User: The target is the lipocalin-like protein from Anseongella ginsenosidimutans.

Target sequence: MLKFLMIAFMVTVFTSQGQAQEKNWTGTWQYSAPSADYPYQNGKIIFSGEEKELKVVLETNGRKIEARNIKAAKNQVSFDLTIEGELIKVSLQVKDKKLTGTASYSGGEIALSGKRPA

Starting binder: SELEAELAKLEAIYDVLVSDYFALSDILVALKKKLKAGEGSPAALKAAIAQVKEDMAEREPPAKKVSKQIDEVEAKIEEEEKAKGGGHHHH

Modelled complex:
């Protein structure tokens, strides 16, 4: 009976690599804004790029609208859109893989929600 | 299928409503730019802007109706696909 004593030296190195906070809002979201004008009520919000080159695109009914003035944190993102010649200020937060927030403009405020695509 | 054909018809109607809306939106933006630049008659531009906004709003009720019909047909298609994938009966 031959037994080899194997000393499994498992070194679990958990390096803190100057961790940039994980950004829970990145990627593609299916959004809903039921009180918006009908062409904008449903579509996608696409977050791409990294760090100082973040891009945000709203895609609805064949139109793509690029955001400006993007400000981001781990669970929050805000940006500006120009729609029909009007400034729209969007503020979003992420919790439990759900996106919620508002779009504000001169005529009021629109509730906005999102989920990951199925 | 008949449901998929119905969906295509409804989507075509909705696409026309969207195309019309966006064409009016482009006109609206151009009129707003002229007004801001002081080009032409302010009263005439304001009246044209109001008319374009009204034309855009007139499309809301039919777009809402078609959107609801699309949702209903899509739900029926999903139910049919679920029944096909979940039901196995011998006869």
């Amino acid at each position: 009976m031959l037994k080899f004593l194997m000393i499994a030296f498992m070194v679990t190195v958990f390096t803190s690599q100057g961790q940039a906070q994980e950004k829970n809002w990145t990627g593609t979201w299916q959004y809903s804004a039921p009180s918006a004008d009908y062409p904008y009520q449903n579509g996608k919000i696409i977050f791409s790029g990294e760090e100082k080159e973040l891009k945000v695109v709203l895609e609805t009914n064949g139109r793509k609208i690029e955001a400006r003035n993007i400000k981001a944190a781990k669970n929050q993102v805000s940006f500006d859109l120009t729609i029909e010649g009007e400034l729209i200020k969007v503020s979003l937060q992420v919790k439990d893989k759900k996106l919620t927030g508002t779009a504000s403009y001169s005529g009021g405020e629109i509730a906005l929600s999102g989920k990951r695509p199925a | 299928s008949e449901l998929e054909a119905e969906l295509a018809k409804l989507e075509a109607i909705y696409d026309v409503l969207v195309s019309d809306y966006f064409a009016l939106s482009d006109i609206l933006v151009a009129l707003k730019k002229k007004l801001k630049a002081g080009e032409g008659s302010p009263a005439a531009l304001k009246a044209a802007i109001a008319q374009v906004k009204e034309d855009m709003a007139e499309r809301e009720p039919p777009a809402k109706k078609v959107s609801k019909q699309i949702d209903e047909v899509e739900a029926k298609i999903e139910e049919e696909e679920k029944a096909k994938g979940g039901g196995h009966h011998h006869h």

All structures and effects discussed here are computed predictions, untested by experiment. What does Tyr21Trp do to the binder?

Advisor: It is expected to reduce affinity sharply. Tyr21, on the binder's first helix, hydrogen-bonds to the target's Asp37 and Glu84 and also lies against Tyr38, Pro39 and Tyr40. With tryptophan there, the binder has no reliable placement on the target. Losing the hydroxyl or fitting a larger ring may be too costly in this sequence, so the starting binder remains the working design.

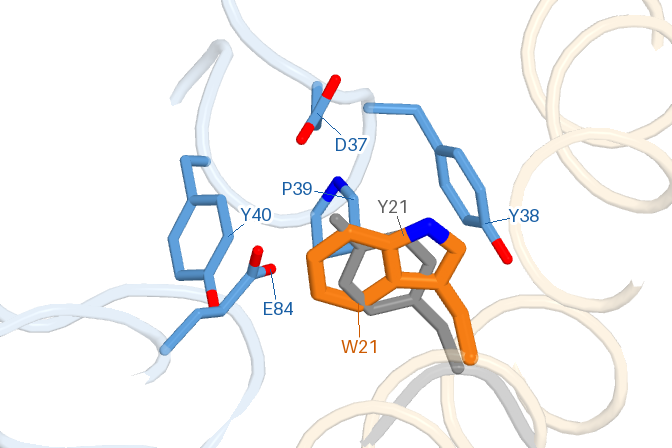
Tyr21Trp overlaid on the starting pose, with the old side chain gray, the new one orange and target residues, including Asp37, Tyr38 and Glu84, blue. The close-ups each come from a single predicted structure, whose polar contacts are dashed; the description keeps to bonds found in a majority of the models.

User: What about Tyr14Leu together with Phe22Asn?

Advisor: The pair is predicted to destabilize the complex severely. Both sit on the first helix, where Tyr14 touches target Tyr38 and hydrogen-bonds to its backbone, while Phe22 covers the target's Pro39, Tyr40, Asn61 and Arg63. Removing two rings probably sacrifices buried surface, but the mutant's position is uncertain and neither mutation can be singled out.

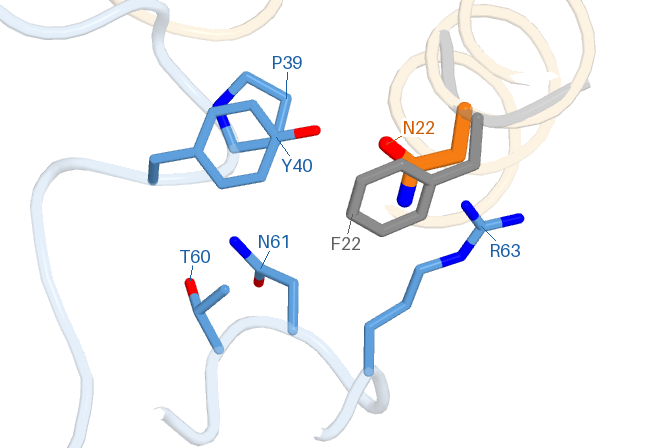
Phe22Asn superimposed on the starting pose, beside target Pro39, Tyr40, Asn61 and Arg63.

User: How does Phe22Asp with Ser25Glu fare?

Advisor: This mutant is expected to reduce affinity greatly, and no dependable bound arrangement emerges. Ser25, a helical turn beyond Phe22, only grazes the target's Tyr40 and Glu84. A glutamate there could repel Glu84, while aspartate replaces the binder's broad, nonpolar ring with a charge that is costly to bury. Either could contribute.

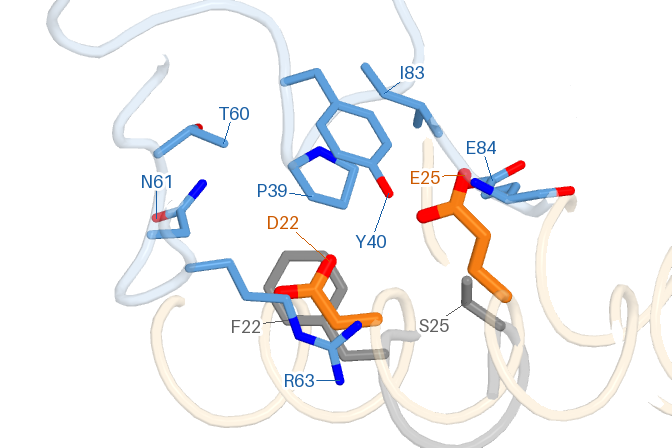
Phe22Asp and Ser25Glu laid over the starting pose, near target Pro39, Tyr40, Arg63 and Glu84.

User: And Ala63Arg, on the binder's second helix?

Advisor: It is predicted to destabilize the complex strongly. The methyl group of Ala63 rests against target Tyr38. The new contacts cannot be assigned with confidence, but a long, charged arginine plausibly lacks room beside that ring.

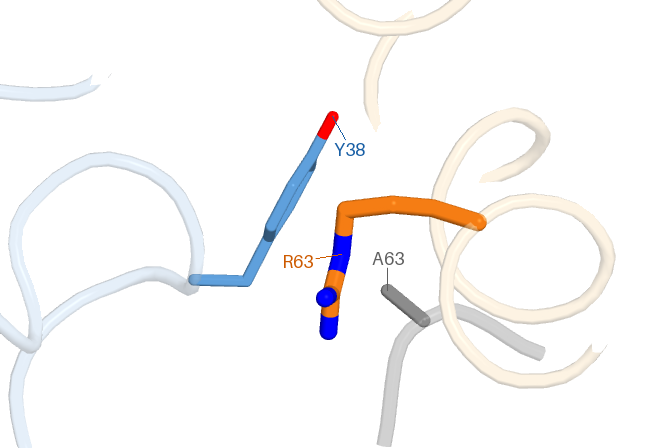
Ala63Arg in the binder, next to target Tyr38.

User: What happens with Val18Tyr and Val29His?

Advisor: Together they are expected to reduce affinity by a wide margin. On the first helix, Val18 contacts target Tyr38 and Asn61, and Val29 contacts target Glu84. Rings may crowd places that suit compact valines, although without a trustworthy model of the bound mutant the cause stays open.

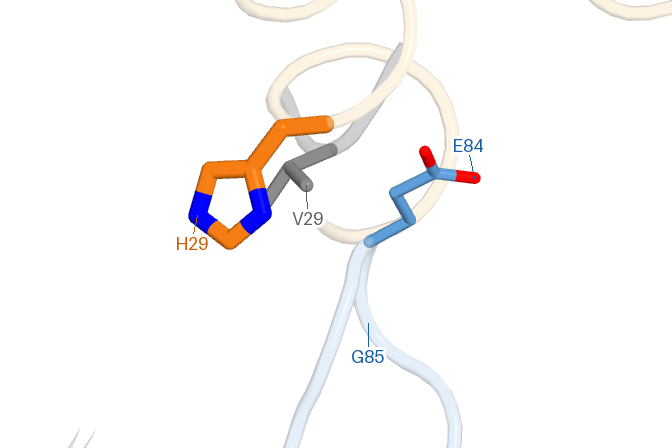
Val29His placed on the starting pose, with target Glu84 and Gly85.

User: What does Phe22Ser do by itself?

Advisor: This single mutation is predicted to destabilize the complex greatly, leaving the binding geometry unresolved. Serine is too short to span the target's Pro39, Tyr40, Asn61 and Arg63 as phenylalanine does. Since nothing else changes, the result suggests that the ring's packing is a major support of the interface.

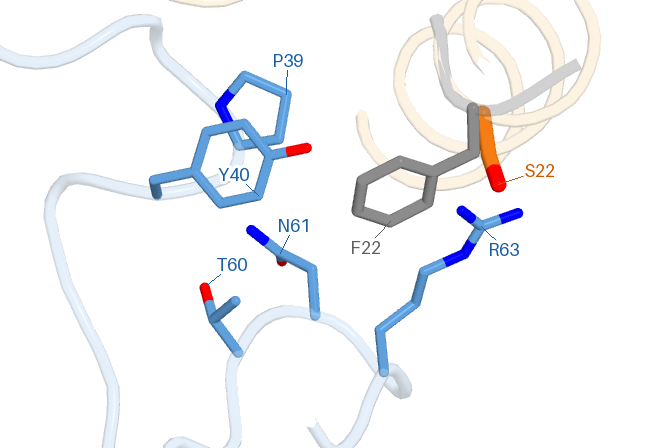
Phe22Ser overlaid on the starting pose, facing target Pro39, Tyr40, Asn61 and Arg63.

User: How about Tyr14Phe with Glu60Gln?

Advisor: The combination is expected to enhance affinity, and it becomes the working design. Binder Phe14 gives up the hydrogen bond to the backbone of target Tyr38 but still leans on that residue. On the second helix, Glu60 holds a negative charge close to target Asp37, whereas the neutral Gln60 touches Asp37 and hydrogen-bonds to it. Trading repulsion for a hydrogen bond is a likely explanation, though the two mutations are not tested separately.

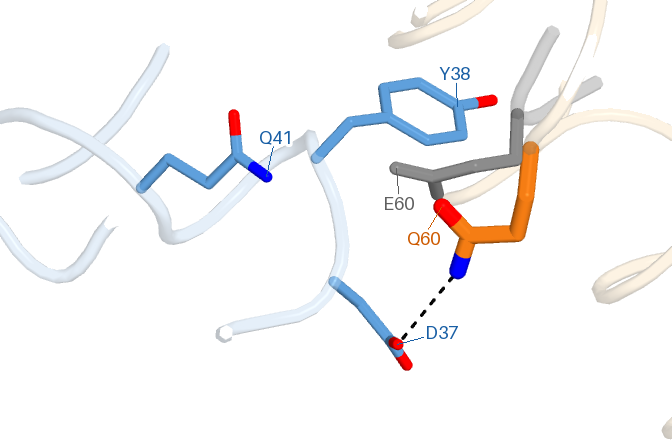
Glu60Gln beside target Asp37, Tyr38 and Gln41.

User: What does Tyr21Trp do in this working design?

Advisor: Here it is predicted to stabilize the complex, and it is carried forward. Trp21 lies against the target's Asp37, Tyr38, Pro39 and Glu84 and hydrogen-bonds to Glu84. The tyrosine's bond to Asp37 and contact with Tyr40 disappear, as does the packing of binder Met56 on target Glu84 and of binder Gln60 on target Asp37.

These contacts alone do not explain the gain. Perhaps, with Gln60 now bonding to Asp37, the tyrosine hydroxyl is dispensable and the broader indole becomes useful. The same mutation has opposite predicted effects before and after the changes at binder positions 14 and 60.

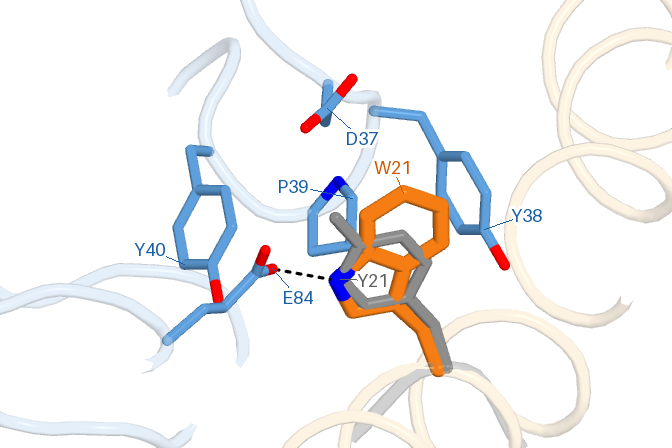
Tyr21Trp among target Asp37, Tyr38, Pro39, Tyr40 and Glu84.

User: What follows from Ser25Tyr plus Arg59Leu?

Advisor: They are expected to reduce affinity steeply, and the mutant cannot be placed reliably. In the working design, Ser25 sits against target Glu84, and Arg59, on the second helix, against target Tyr38. Tyrosine could be too bulky for the serine's space, or the arginine could be missed; this mutant alone cannot distinguish the two.

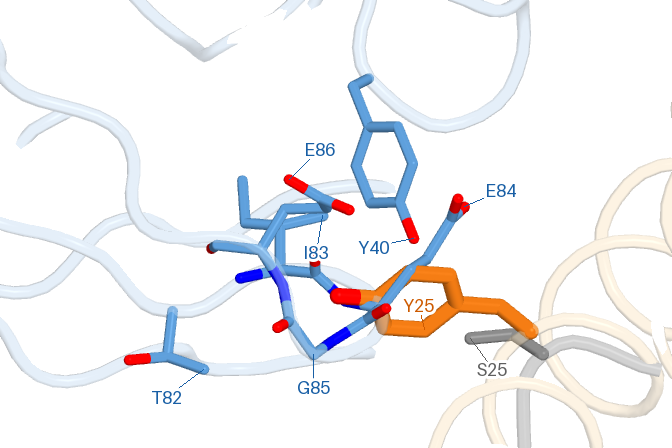
Ser25Tyr superimposed on the working design's pose, near target Tyr40, Glu84 and Glu86.

User: And Phe22Met with Gln60Tyr?

Advisor: This pair is predicted to destabilize the complex heavily, with no clear bound orientation. Methionine is nonpolar but lacks the flat face that Phe22 offers target Pro39 and Tyr40. Tyrosine removes the amide through which Gln60 bonds to target Asp37. Both losses may matter, and neither mutation is kept.

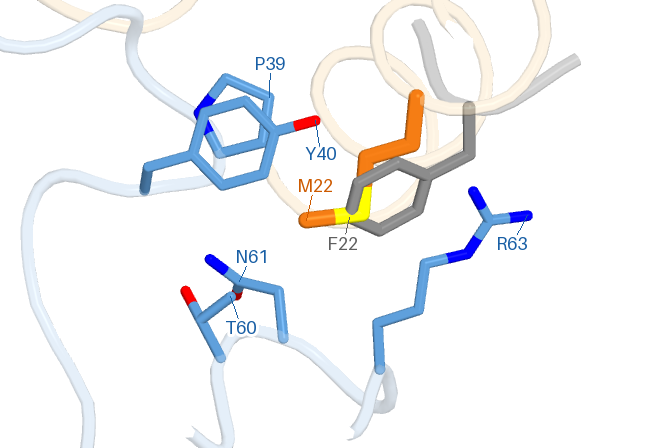
Phe22Met laid over the working design's pose, with target Pro39, Tyr40, Asn61 and Arg63.

User: What about Arg59Leu alone?

Advisor: Predicted affinity is essentially unchanged, so the working design keeps Arg59. Leucine contacts target Tyr38 just as arginine does, suggesting that hydrocarbon contact matters more here than charge. It also points to Ser25Tyr as the likely source of trouble when the two are paired.

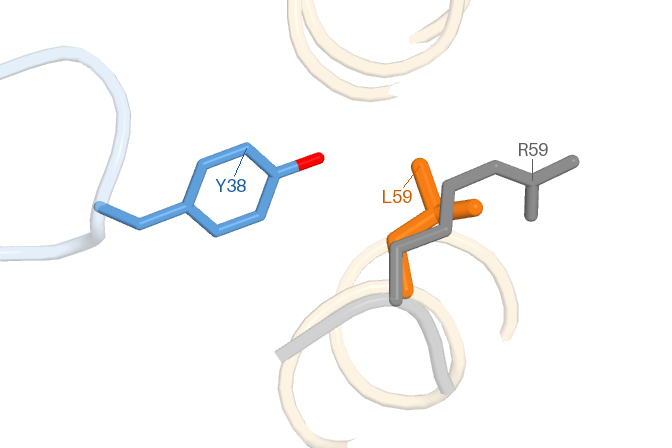
Arg59Leu alongside target Tyr38.

User: How does Ser25Lys turn out?

Advisor: It is expected to reduce affinity drastically. Lysine touches target Glu84, as serine does, but forms no salt bridge despite the opposite charge. Meanwhile, binder Trp21 loses its hydrogen bond to Glu84, Phe22 its contact with target Asn61, and Asp26 its salt bridge to target Arg63. A long side chain here seems to push its neighbors away from their partners.

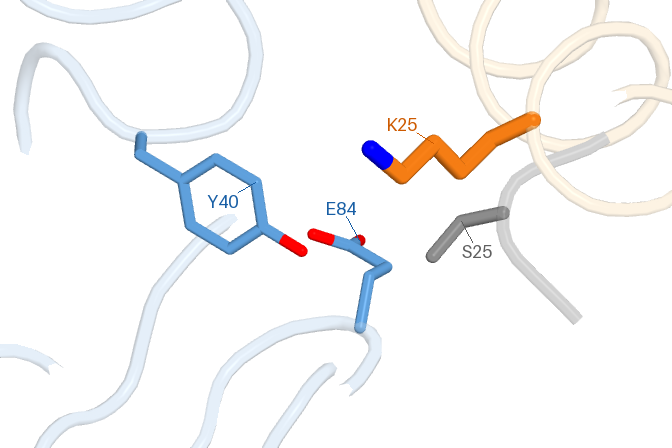
Ser25Lys near target Tyr40 and Glu84.

User: What is the effect of Trp21His and Arg59Asn?

Advisor: The mutations are predicted to destabilize the complex greatly. His21 keeps the hydrogen bond to target Glu84 and the contacts with Tyr38 and Pro39, but no longer packs against Asp37 or Glu84. Asn59 scarcely reaches target Tyr38, and binder Gln60 loses its bond to Asp37. Both side chains shrink, so thinner packing is a reasonable explanation, though their shares are unknown.

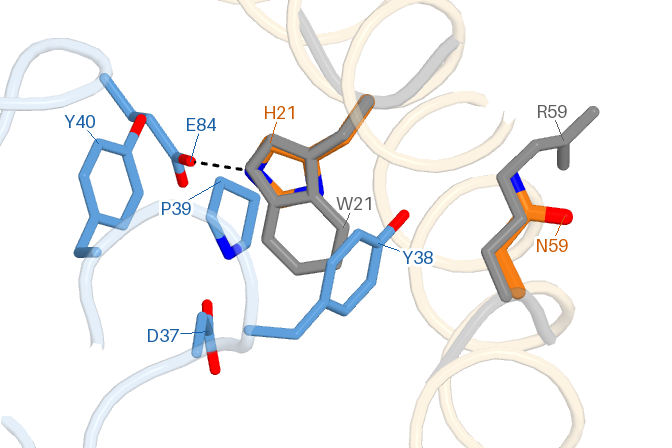
Trp21His and Arg59Asn with target Asp37, Tyr38, Pro39, Tyr40 and Glu84.

User: What does Glu79Ala do?

Advisor: It is expected to leave affinity about the same and is not adopted. Position 79 lies farther along the binder's second helix, where neither glutamate nor alanine makes lasting contact with the target.

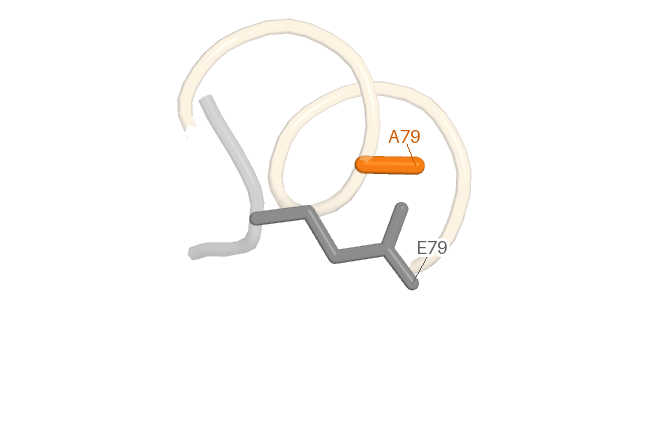
Glu79Ala, with no target residue close enough to be drawn.

User: How about Ser25Ala combined with Ala63Gly?

Advisor: This mutant is predicted to stabilize the complex, and both mutations enter the working design. Ala25 retains the contact with target Glu84, while Gly63 only brushes target Tyr38. The new contacts arise nearby: binder Gln60 packs against target Asp37 again and hydrogen-bonds to the backbone of Tyr38, and binder Lys64 bonds to the backbone of target Ala36.

Smaller side chains may let the helices settle closer to this target loop. Alanine also generally favors a helix more than serine, whereas glycine weakens one. Because the mutations arrive together, neither can claim the gain.

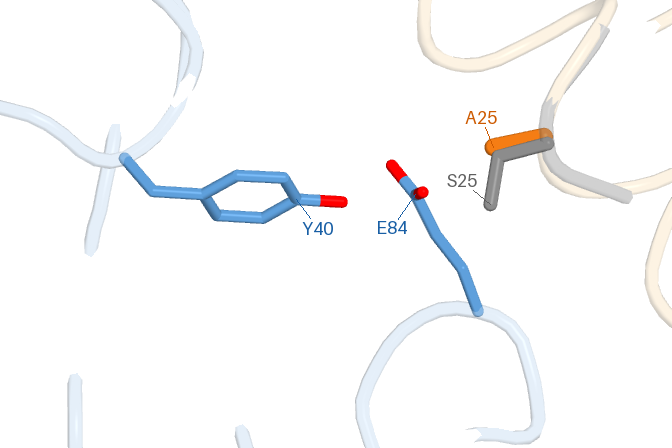
Ser25Ala next to target Tyr40 and Glu84.

User: What happens with Phe22Leu and Gly63Ile?

Advisor: They are expected to reduce affinity severely, and no convincing bound structure results. Leucine may cover target Pro39, Tyr40, Asn61 and Arg63 less fully than phenylalanine, and branched isoleucine may crowd target Tyr38 where glycine leaves room. Both ideas agree with the earlier single mutations at these positions, but their effects cannot be separated here.

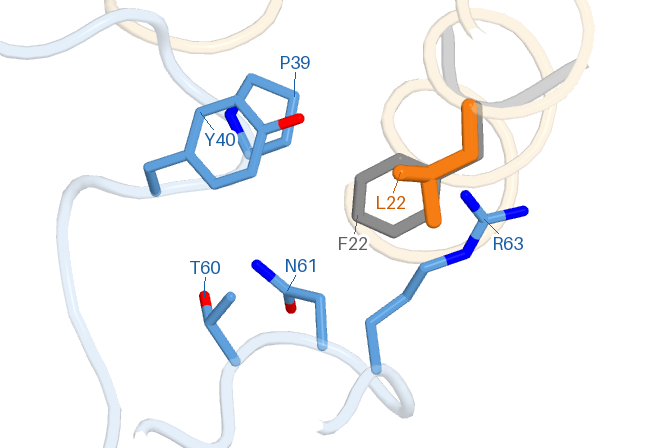
Phe22Leu overlaid on the working design's pose, beside target Pro39, Tyr40, Asn61 and Arg63.

User: And Arg59Lys with Gln60Glu?

Advisor: The pair is predicted to destabilize the complex, so the working design stands. Lys59 preserves the contact with target Tyr38. Glu60 still touches target Asp37 and bonds to the backbone of Tyr38, but its hydrogen bond to Asp37 gives way to a close pairing of negative charges. Binder Lys64 also loses its bond to target Ala36. Repulsion is the likelier cause, given that position 59 tolerates leucine, although Gln60Glu is not isolated.

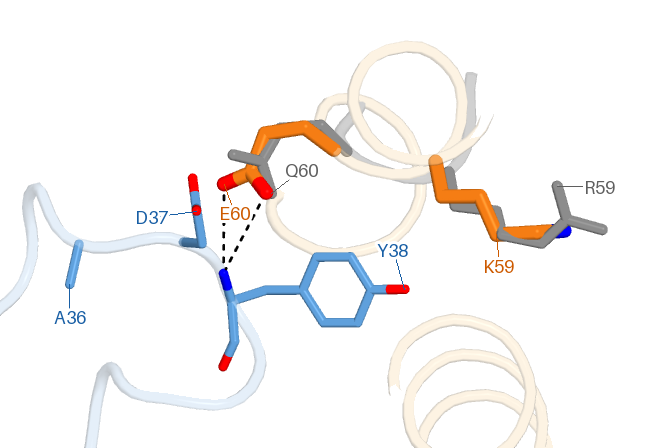
Gln60Glu and Arg59Lys with target Ala36, Asp37 and Tyr38.

User: Which design comes out best overall?

Advisor: The one carrying Tyr14Phe, Tyr21Trp, Ser25Ala, Glu60Gln and Ala63Gly. Together, these mutations are expected to enhance affinity greatly over the starting binder.

Final sequence: SELEAELAKLEAIFDVLVSDWFALADILVALKKKLKAGEGSPAALKAAIAQVKEDMAERQPPGKKVSKQIDEVEAKIEEEEKAKGGGHHHH

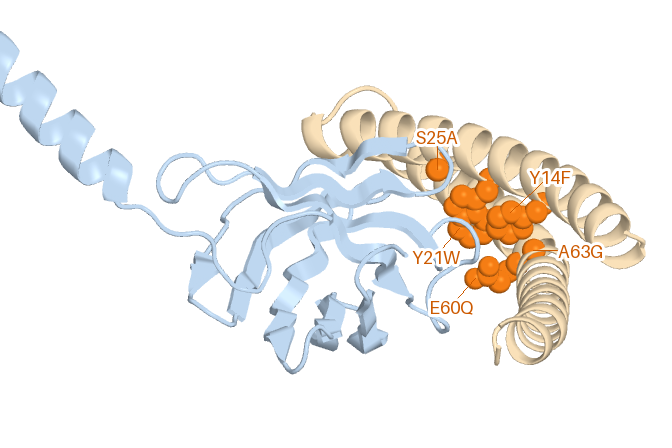
The whole final complex, with the target pale blue, the binder pale orange and the side chains that differ from the start as orange spheres.

User: What does this target want from a binder?

Advisor: The predictions favor a largely nonpolar cradle around target Tyr38, built from binder Phe14, Leu17, Val18, Trp21 and Arg59, with leucine an acceptable alternative at 59. They also favor large aromatics at binder positions 21 and 22. Tryptophan at 21 reaches from target Asp37 to Glu84, but helps only once Phe14 and Gln60 are present. Phenylalanine at 22 covers target Pro39 and Tyr40; every mutant replacing it fares much worse, though only serine is tested alone.

Around this core, the models prefer a neutral hydrogen-bonding side chain, glutamine, at binder position 60 opposite target Asp37. The final model also has salt bridges from binder Asp26 and Lys32 to target Arg63 and Glu86, respectively, and hydrogen bonds from binder Lys64 and Ser67 to the target's Ala36 backbone and Gln41.

Small residues are favored at binder positions 25 and 63, with alanine and glycine the best combination tried. The predictions argue against bulk at either site, a negative charge beside target Asp37, and shrinking the central aromatics.